# Substitutions in a nanobody directed at a bacterial PH domain-containing protein

The starting design was a 115-residue nanobody modelled against a largely helical face of a PH domain-containing protein from Gammaproteobacteria. All structures and binding changes came from a prediction model's assessment of each variant's interface, and none was measured.

Target sequence: MKLRWSDRSTDDLAEIYWYIARNNPQNAKQWVDKLRKRARDAAHSALIGRIVPELGQADIREVFVEHYRIVYRVEDDGISVLTVFEGHRVLKL

Starting nanobody sequence: QLQLVESGGGLVQAGGSMRLSCAASRNIVEYHMGWHRQAPGKQRELVAKIAVGFTYYADSVKGRFTISRDNTKNTVYLQMNSLKVEDTAVYYCAAKDKSSGKEYWGQGTQVTVSS

Co-folded model of the target and the binder:
Amino acid sequence: MKLRWSDRSTDDLAEIYWYIARNNPQNAKQWVDKLRKRARDAAHSALIGRIVPELGQADIREVFVEHYRIVYRVEDDGISVLTVFEGHRVLKL
Amino acid sequence: QLQLVESGGGLVQAGGSMRLSCAASRNIVEYHMGWHRQAPGKQRELVAKIAVGFTYYADSVKGRFTISRDNTKNTVYLQMNSLKVEDTAVYYCAAKDKSSGKEYWGQGTQVTVSS
């Protein structure tokens, strides 16, 4: 099952890394690794993520790492991650 | 205002190696730098991205390609090893300003992998 990351979602990962790394570079790496692993797991079982409540579209789903939302589109052969962000922020696609 | 010039492309046999360079007209520390590629008849795809402390690789190139940068030379590199025919494409260097979101693109360099 393929895992693709949109250009936007890779920018999101870089910003999450950078935000944490100001105080703790090792923790920043561990967090980004957790997010990447969670997305890989979702690619193996794409429908286990919940439908994004803001959109209500069956092919746009999300999984979580604590307060981070990983929003992805279900594709025939895997997933495409659309964005990653902290859950208190507004979803923007 | 930011200019990007790719170099290092050409013809290489499958299994071979090649290094692409992207020279920037000014300091690149505050940019998300990346390599994209477009094969004939296909959409352009993100290959690799580098920012401070962060790298990304597409699954199709992971373990074979390495992105790096030299901030003193304002240059980003893509080291491509174990090249496959499907890596044949025009490779584009791109920069994205973190604050404005403005994107800058090079004109591309052709990579041709022969079997």
């Amino acid at each position: 099952m393929k895992l693709r990351w949109s250009d936007r979602s890779t920018d999101d990962l870089a910003e999450i890394y950078w935000y944490i790394a100001r105080n703790n570079p090792q923790n920043a790496k561990q967090w980004v690794d957790k997010l990447r692993k969670r997305a890989r797991d979702a690619a193996h079982s794409a429908l286990i993520g919940r439908i994004v409540p803001e959109l209500g579209q069956a092919d746009i789903r999300e999984v979580f790492v604590e307060h981070y939302r990983i929003v992805y589109r279900v594709e025939d052969d895997g997933i495409s991650v659309l964005t990653v962000f902290e859950g208190h922020r507004v979803l923007k696609l | 205002q930011l200019q990007l010039v790719e170099s290092g492309g050409g013809l290489v046999q499958a299994g071979g190696s090649m290094r692409l360079s992207c020279a920037a007209s000014r300091n690149i520390v505050e940019y998300h730098m990346g390599w994209h590629r477009q094969a004939p008849g296909k959409q352009r795809e993100l290959v690799a991205k580098i920012a401070v402390g962060f790298t990304y690789y597409a699954d199709s190139v992971k373990g074979r390609f390495t992105i790096s940068r030299d901030n003193t030379k304002n240059t980003v590199y893509l080291q491509m090893n174990s090249l496959k025919v499907e890596d044949t494409a025009v490779y584009y260097c791109a920069a994205k300003d973190k604050s404005s979101g403005k994107e800058y693109w090079g004109q591309g360099t052709q990579v041709t992998v022969s079997s």

With each chain numbered sequentially, rather than by an antibody scheme, the binder's CDR2 placed Lys49 beside the target's Asp7, Thr10 and Asp11, and Phe54 against its Leu13, Ala14 and Val32. Binder Tyr56 rested on target Trp5 and Thr10, while His32 in CDR1 and Lys96 in CDR3 both reached target Asp11. This design served as the current lead until a variant outranked it.

## Round 1: Lys49Ala

Alanine replaced binder Lys49, which formed salt bridges with target Asp7 and Asp11 and hydrogen bonds with Thr10 and the Asp7 backbone. The variant ranked far worse than the current lead. It could not be placed reliably on the target, probably because a methyl group supplies neither the charge nor the reach for those interactions.

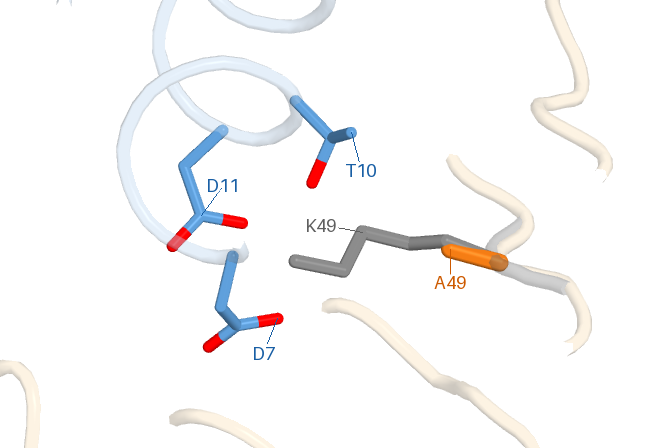
Lys49Ala laid onto the earlier pose, with the old side chain in gray, the new one in orange and target Asp7, Thr10 and Asp11 in blue. The close-ups each come from a single predicted structure, whose polar contacts are dashed; the text goes by what most predictions agree on, which may be fewer bonds.

## Round 2: Gly53Leu

Gly53 in CDR2, whose backbone hydrogen-bonded to target Tyr17, was changed to leucine. Predicted binding was greatly reduced, and no dependable binding mode emerged. A bulky nonpolar group may have been hard to accommodate here, with nothing to offer nearby polar residues such as target Lys29.

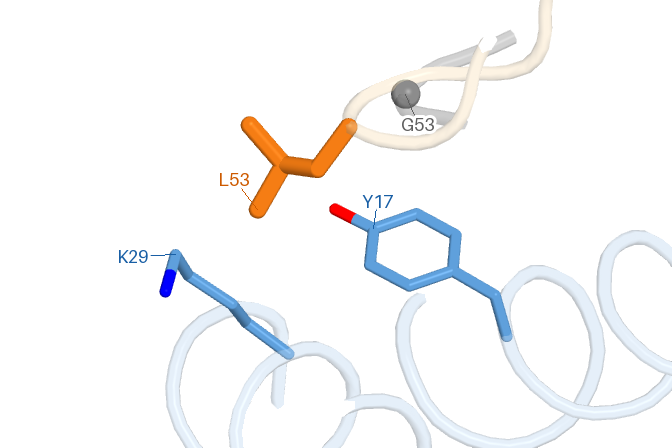
Gly53Leu beside target Tyr17 and Lys29.

## Round 3: Lys98Asp

Aspartate reversed the charge of Lys98, a CDR3 residue that only grazed target Trp18. Predicted binding was essentially unchanged, and the lead was retained. Asp98 lay against target Glu15 despite their shared negative charge, suggesting that the lysine had contributed little that could be lost.

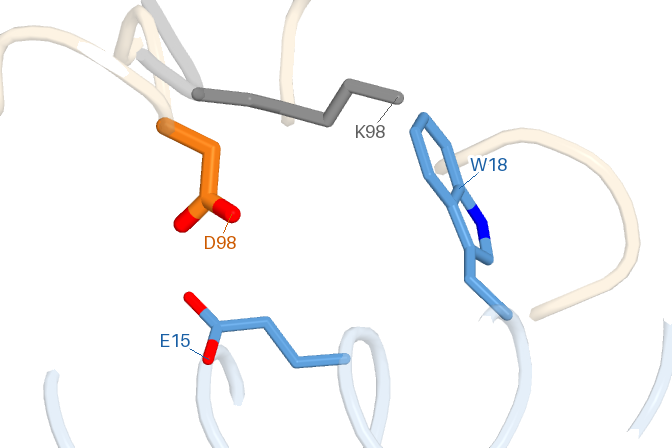
Lys98Asp with target Glu15 and Trp18.

## Round 4: Phe54Gln

Binder Phe54, seated against target Leu13, Ala14 and Val32, became glutamine. The substitution was predicted to destabilize the complex severely. The model gave no trustworthy arrangement of the chains, consistent with a polar amide being a poor partner for this aliphatic patch.

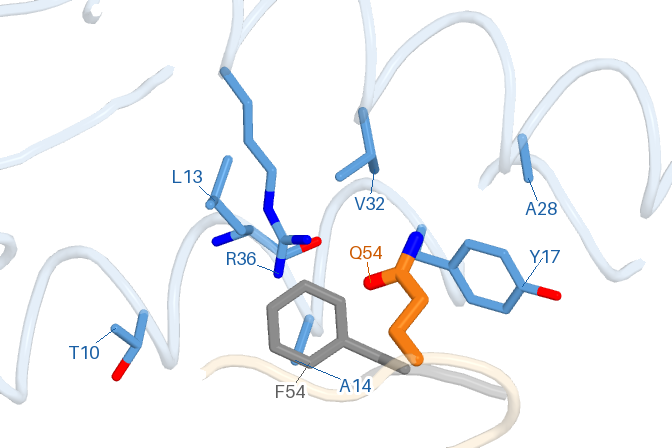
Phe54Gln superimposed on the earlier pose, among target residues including Leu13, Ala14 and Val32.

## Round 5: Gly53Thr

Threonine was introduced at binder Gly53, the site of the backbone hydrogen bond to target Tyr17. Predicted affinity decreased, although less than with leucine, and the binder's placement became uncertain. The branched side chain may have constrained the loop without providing a compensating interaction.

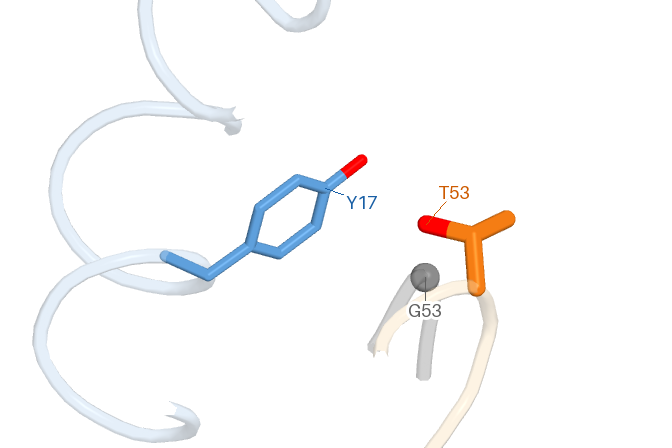
Gly53Thr laid onto the earlier pose near target Tyr17.

## Round 6: Phe54Ile

Isoleucine took the place of the binder's Phe54 ring, which contacted target Leu13, Ala14 and Val32. The variant ranked about level with the current lead and was not adopted. The binder shifted, setting Ile54 against target Trp5, Thr10, Leu13 and Arg36. Binder His32 and Lys49 lost their respective hydrogen bonds to target Asp11 and Thr10, but both gained packing contacts, as did Val52. A different hydrophobic side chain apparently supported a comparable fit.

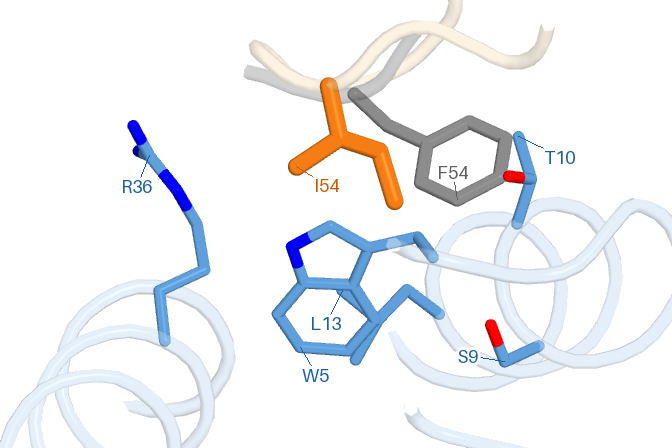
Phe54Ile with target Trp5, Thr10, Leu13 and Arg36, the old binder laid onto the new pose.

## Round 7: Glu30Leu

Glu30 in CDR1, which had no persistent contact with the target, was replaced by leucine. This was predicted to be very harmful, and the complex could no longer be modelled with confidence. The contacts did not explain the loss.

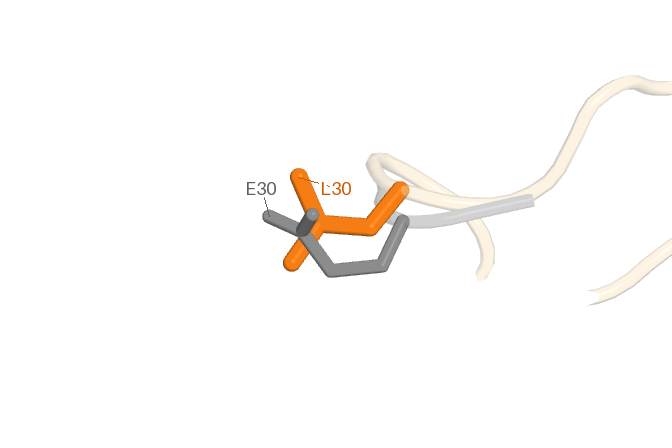
Glu30Leu on the earlier pose, with no target residue near enough to be drawn.

## Round 8: Lys49Asp

Binder Lys49, the salt-bridge partner of target Asp7 and Asp11, was changed to aspartate. Predicted affinity decreased sharply. No reliable pose was obtained, most likely because a carboxylate facing an acidic patch turned attraction into repulsion.

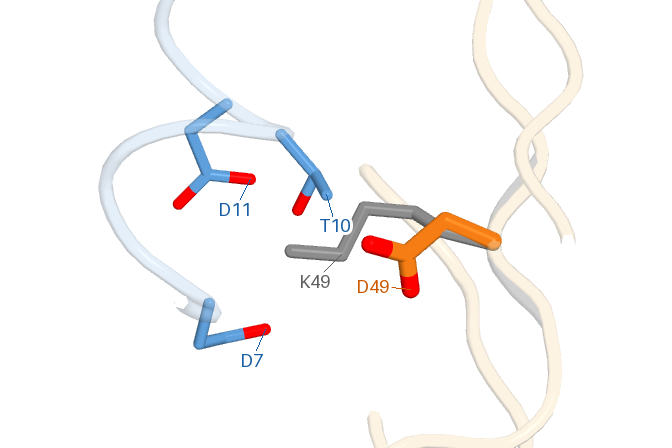
Lys49Asp overlaid on the earlier pose beside target Asp7, Thr10 and Asp11.

## Round 9: Phe54Trp

Tryptophan enlarged the ring of binder Phe54, which lay on target Leu13, Ala14 and Val32. The substitution was predicted to be harmless but offered no advantage, so phenylalanine stayed. Trp54 kept contact with target Leu13 and Ala14 and reached Thr10 and Tyr17 instead of Val32, while binder Thr55 lost its backbone hydrogen bond to target Arg36. The patch seemed to accept hydrophobic groups of several sizes.

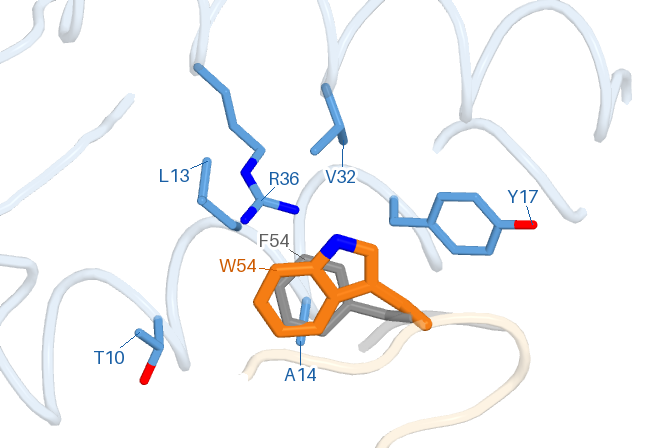
Phe54Trp among target Thr10, Leu13, Ala14, Tyr17, Val32 and Arg36.

## Round 10: His32Asp

Aspartate replaced His32, the CDR1 residue hydrogen-bonded to target Asp11. The variant ranked worse than the current lead and lacked a well-defined binding mode. A negative charge was probably unwelcome so close to the target's Asp11 and Glu15.

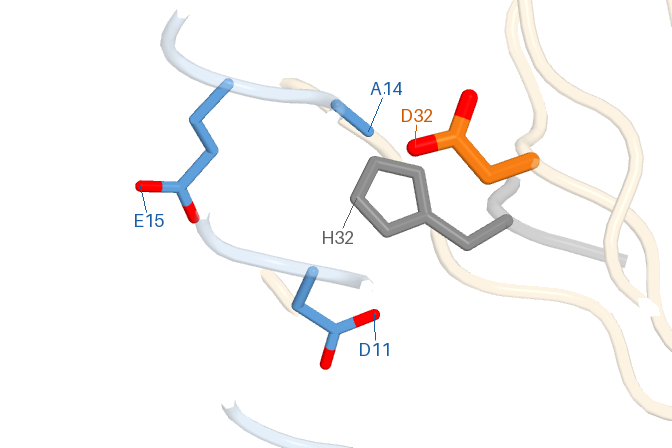
His32Asp facing target Asp11, Ala14 and Glu15.

## Round 11: Phe54Tyr

Substitution with tyrosine added a hydroxyl to binder Phe54, the ring covering target Leu13, Ala14 and Val32. Predicted binding was reduced. The pose was too uncertain for contacts to be assigned, but the cost of partly burying a polar group offered a plausible explanation.

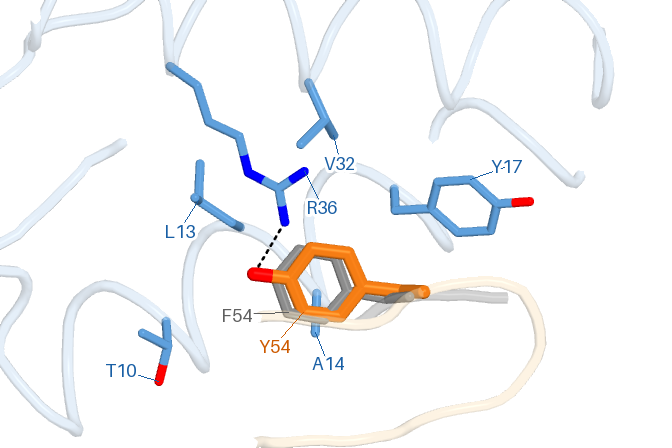
Phe54Tyr with surrounding target residues, including Leu13, Ala14, Val32 and Arg36.

## Round 12: Lys98Tyr

Binder Lys98, in marginal contact with target Trp18, became tyrosine. The change was predicted to destabilize the complex strongly, and no convincing placement was found. Because aspartate had been tolerated, loss of the positive charge was an insufficient explanation, and the rigid ring may simply have fitted poorly.

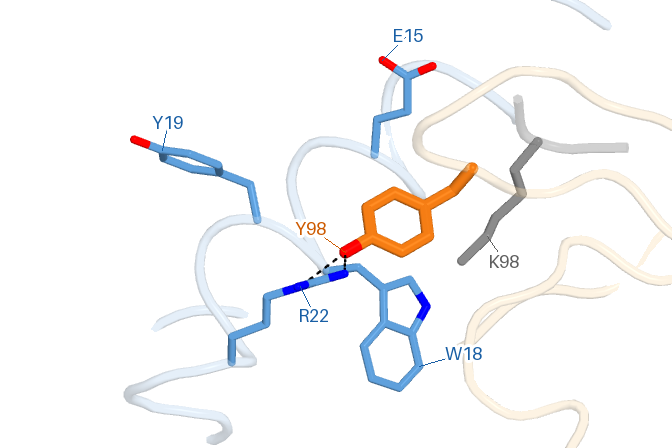
Lys98Tyr near target Glu15, Trp18, Tyr19 and Arg22.

## Round 13: Lys49Gly

A change to glycine removed the binder's Lys49 side chain, which engaged target Asp7, Thr10 and Asp11. The variant ranked far worse, with no settled position on the target. As with alanine, the missing salt bridges were the likely cause, perhaps compounded by greater backbone flexibility.

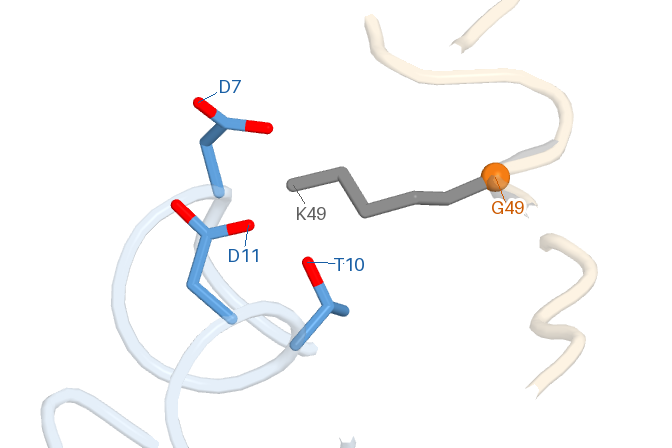
Lys49Gly placed on the earlier pose with target Asp7, Thr10 and Asp11.

## Round 14: Lys49Asn

Asparagine was substituted for binder Lys49 within its polar network with target Asp7, Thr10 and Asp11. Predicted binding was severely reduced, and the model could not orient the binder reliably. A short, neutral hydrogen-bonding group appeared unable to stand in for a long, positively charged one.

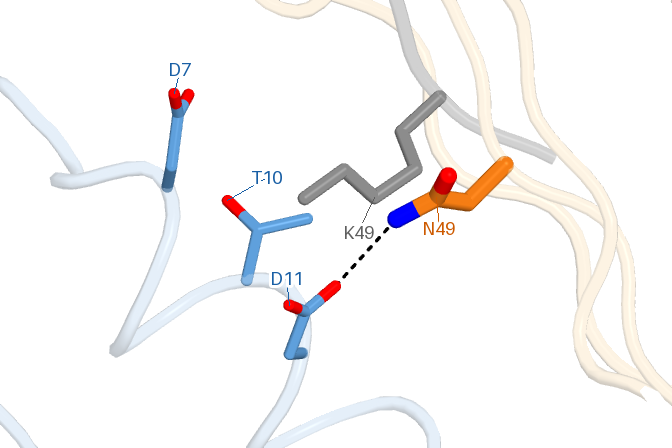
Lys49Asn opposite target Asp7, Thr10 and Asp11.

## Round 15: Lys98Arg

Arginine replaced binder Lys98, which only brushed target Trp18. Predicted affinity increased, and the variant became the current lead. Arg98 formed a salt bridge with target Glu15 and lay against Trp18, a pairing that probably suited its flat, charged guanidinium group.

The binder also shifted. Its Glu30 met target Trp18, its His32 hydrogen-bonded to Glu15 and its Val52 reached Ala14, while its Leu46 and Lys49 lost contact with target Thr10. Some of the benefit may therefore have come from this repositioning.

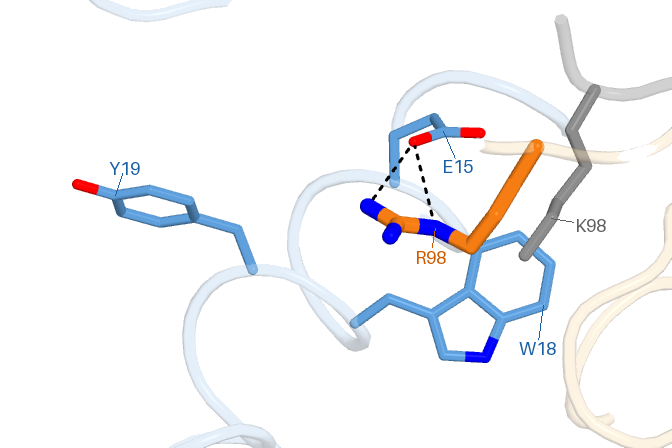
Lys98Arg alongside target Glu15, Trp18 and Tyr19.

## Round 16: Phe54Tyr

In the lead carrying Arg98, tyrosine replaced binder Phe54, which now touched target Arg36 as well as Leu13, Ala14 and Val32. The substitution was predicted to be harmful. Tyr54 kept those contacts and added a hydrogen bond to Arg36, and binder Lys49 regained target Thr10. However, binder Glu30, His32 and Ala51 all lost their packing against target Trp18. Accommodating the hydroxyl apparently cost more than the new interactions returned.

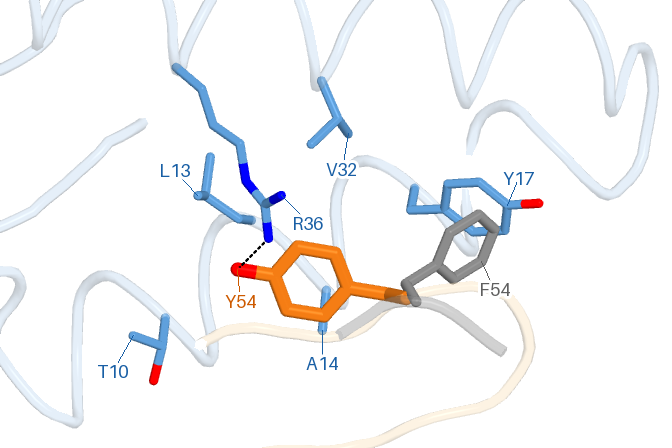
Phe54Tyr near target Leu13, Ala14, Val32 and Arg36, with the old binder laid onto the new pose.

## Round 17: Phe54Glu

Glutamate was placed at binder position 54, where phenylalanine contacted target Leu13, Ala14, Val32 and Arg36. The variant ranked far worse than the current lead and yielded no credible pose. Any attraction to Arg36 was probably outweighed by the penalty for pressing a charge against nonpolar side chains.

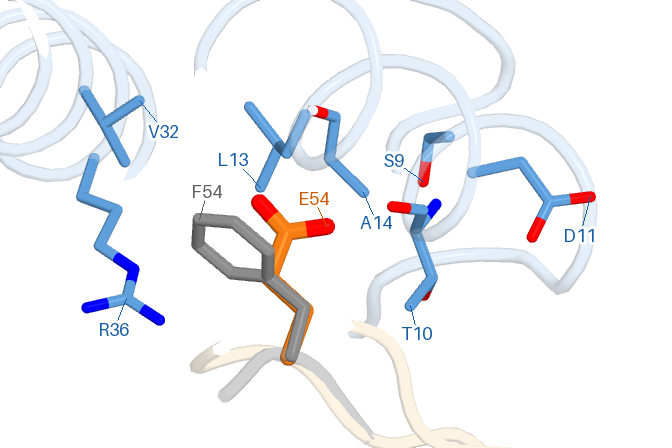
Phe54Glu on the earlier pose, among target residues including Leu13, Ala14, Val32 and Arg36.

## Round 18: Gly53Glu

Binder Gly53, which had no lasting target contact in the current lead, was changed to glutamate. Predicted binding was improved, and the substitution was carried forward with Arg98. Glu53 formed salt bridges with target Lys29 and Arg36 and packed against the latter, apparently outweighing repulsion from nearby Asp33. Charge pairing could explain the contrast with leucine and threonine, although those had been tested before the binder shifted.

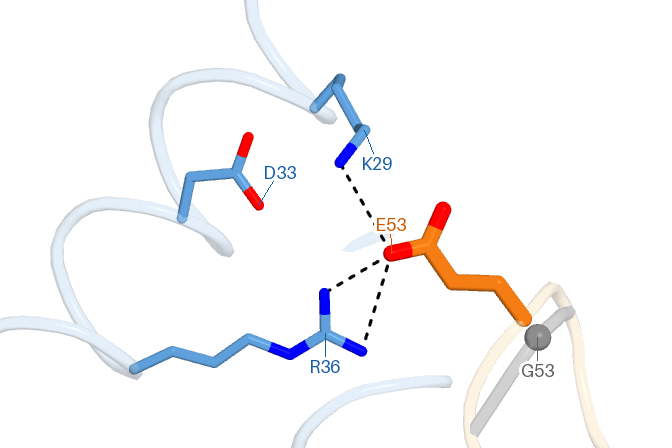
Gly53Glu with target Lys29, Asp33 and Arg36.

## Round 19: Glu103Trp

Tryptophan replaced Glu103 in CDR3, which made no consistent target contact in the current lead. The variant ranked better and took over as the lead. Trp103 had no stable partner on the target either, although binder Arg98 gained packing against target Glu15. The contacts did not establish a cause; an effect on CDR3 shape or the removal of negative charge near an acidic surface were both possible.

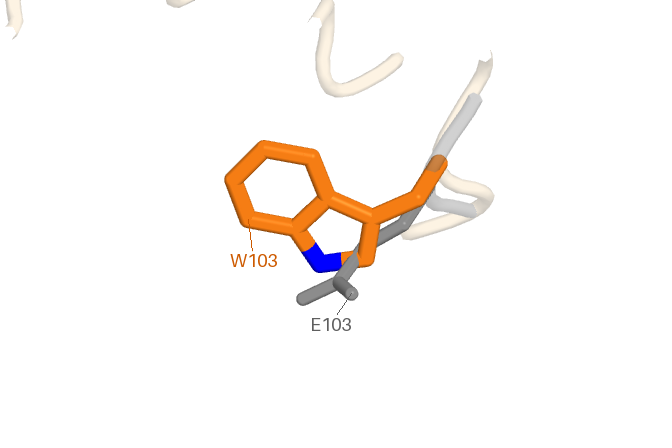
Glu103Trp, with no target residue close enough to be shown.

## The final design and what the predictions favored

The best design overall combined Lys98Arg, Gly53Glu and Glu103Trp. It ranked far better than the start, and its interface was predicted with confidence.

Final nanobody sequence: QLQLVESGGGLVQAGGSMRLSCAASRNIVEYHMGWHRQAPGKQRELVAKIAVEFTYYADSVKGRFTISRDNTKNTVYLQMNSLKVEDTAVYYCAAKDRSSGKWYWGQGTQVTVSS

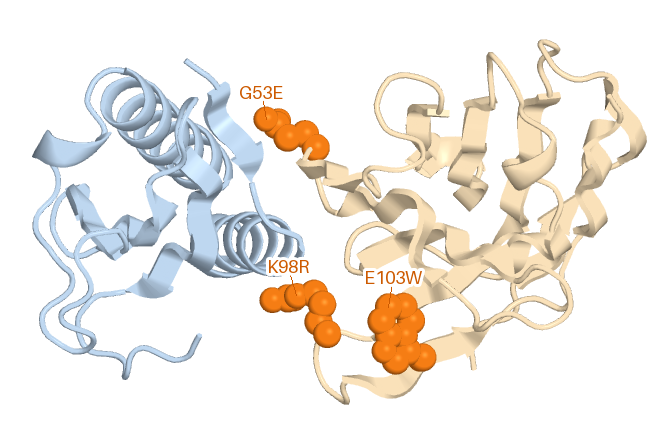
The final complex, with the target in pale blue, the binder in pale orange and the side chains introduced by Gly53Glu, Lys98Arg and Glu103Trp as orange spheres.

The predictions favored a binder that met the target's acidic helix with positive charges and hydrogen-bond donors. Binder Lys49 paired with target Asp7 and Asp11, and every replacement tried ranked far worse. Binder His32 hydrogen-bonded to target Asp11 and Glu15, while arginine at position 98 engaged both Glu15 and Trp18. At binder position 53 the preferred charge was negative, with glutamate retaining its salt bridge to target Arg36, though not to Lys29, in the final model.

Nonpolar packing completed the interface. Binder position 54 called for a hydrophobic side chain near target Leu13, with phenylalanine, isoleucine and tryptophan ranking alike in the starting background. Binder Glu30, His32, Ala51 and Val52 gathered around target Trp18, and Tyr56 covered target Ser6, Asp7 and Thr10, although positions 51, 52 and 56 were never varied. Tryptophan was preferred to glutamate at binder position 103, apparently indirectly.

The predictions disfavored short, neutral or acidic residues at binder position 49, aspartate at 32, polar or acidic groups at 54, leucine or threonine at 53, tyrosine at 98 and, for reasons the contacts left open, leucine at 30.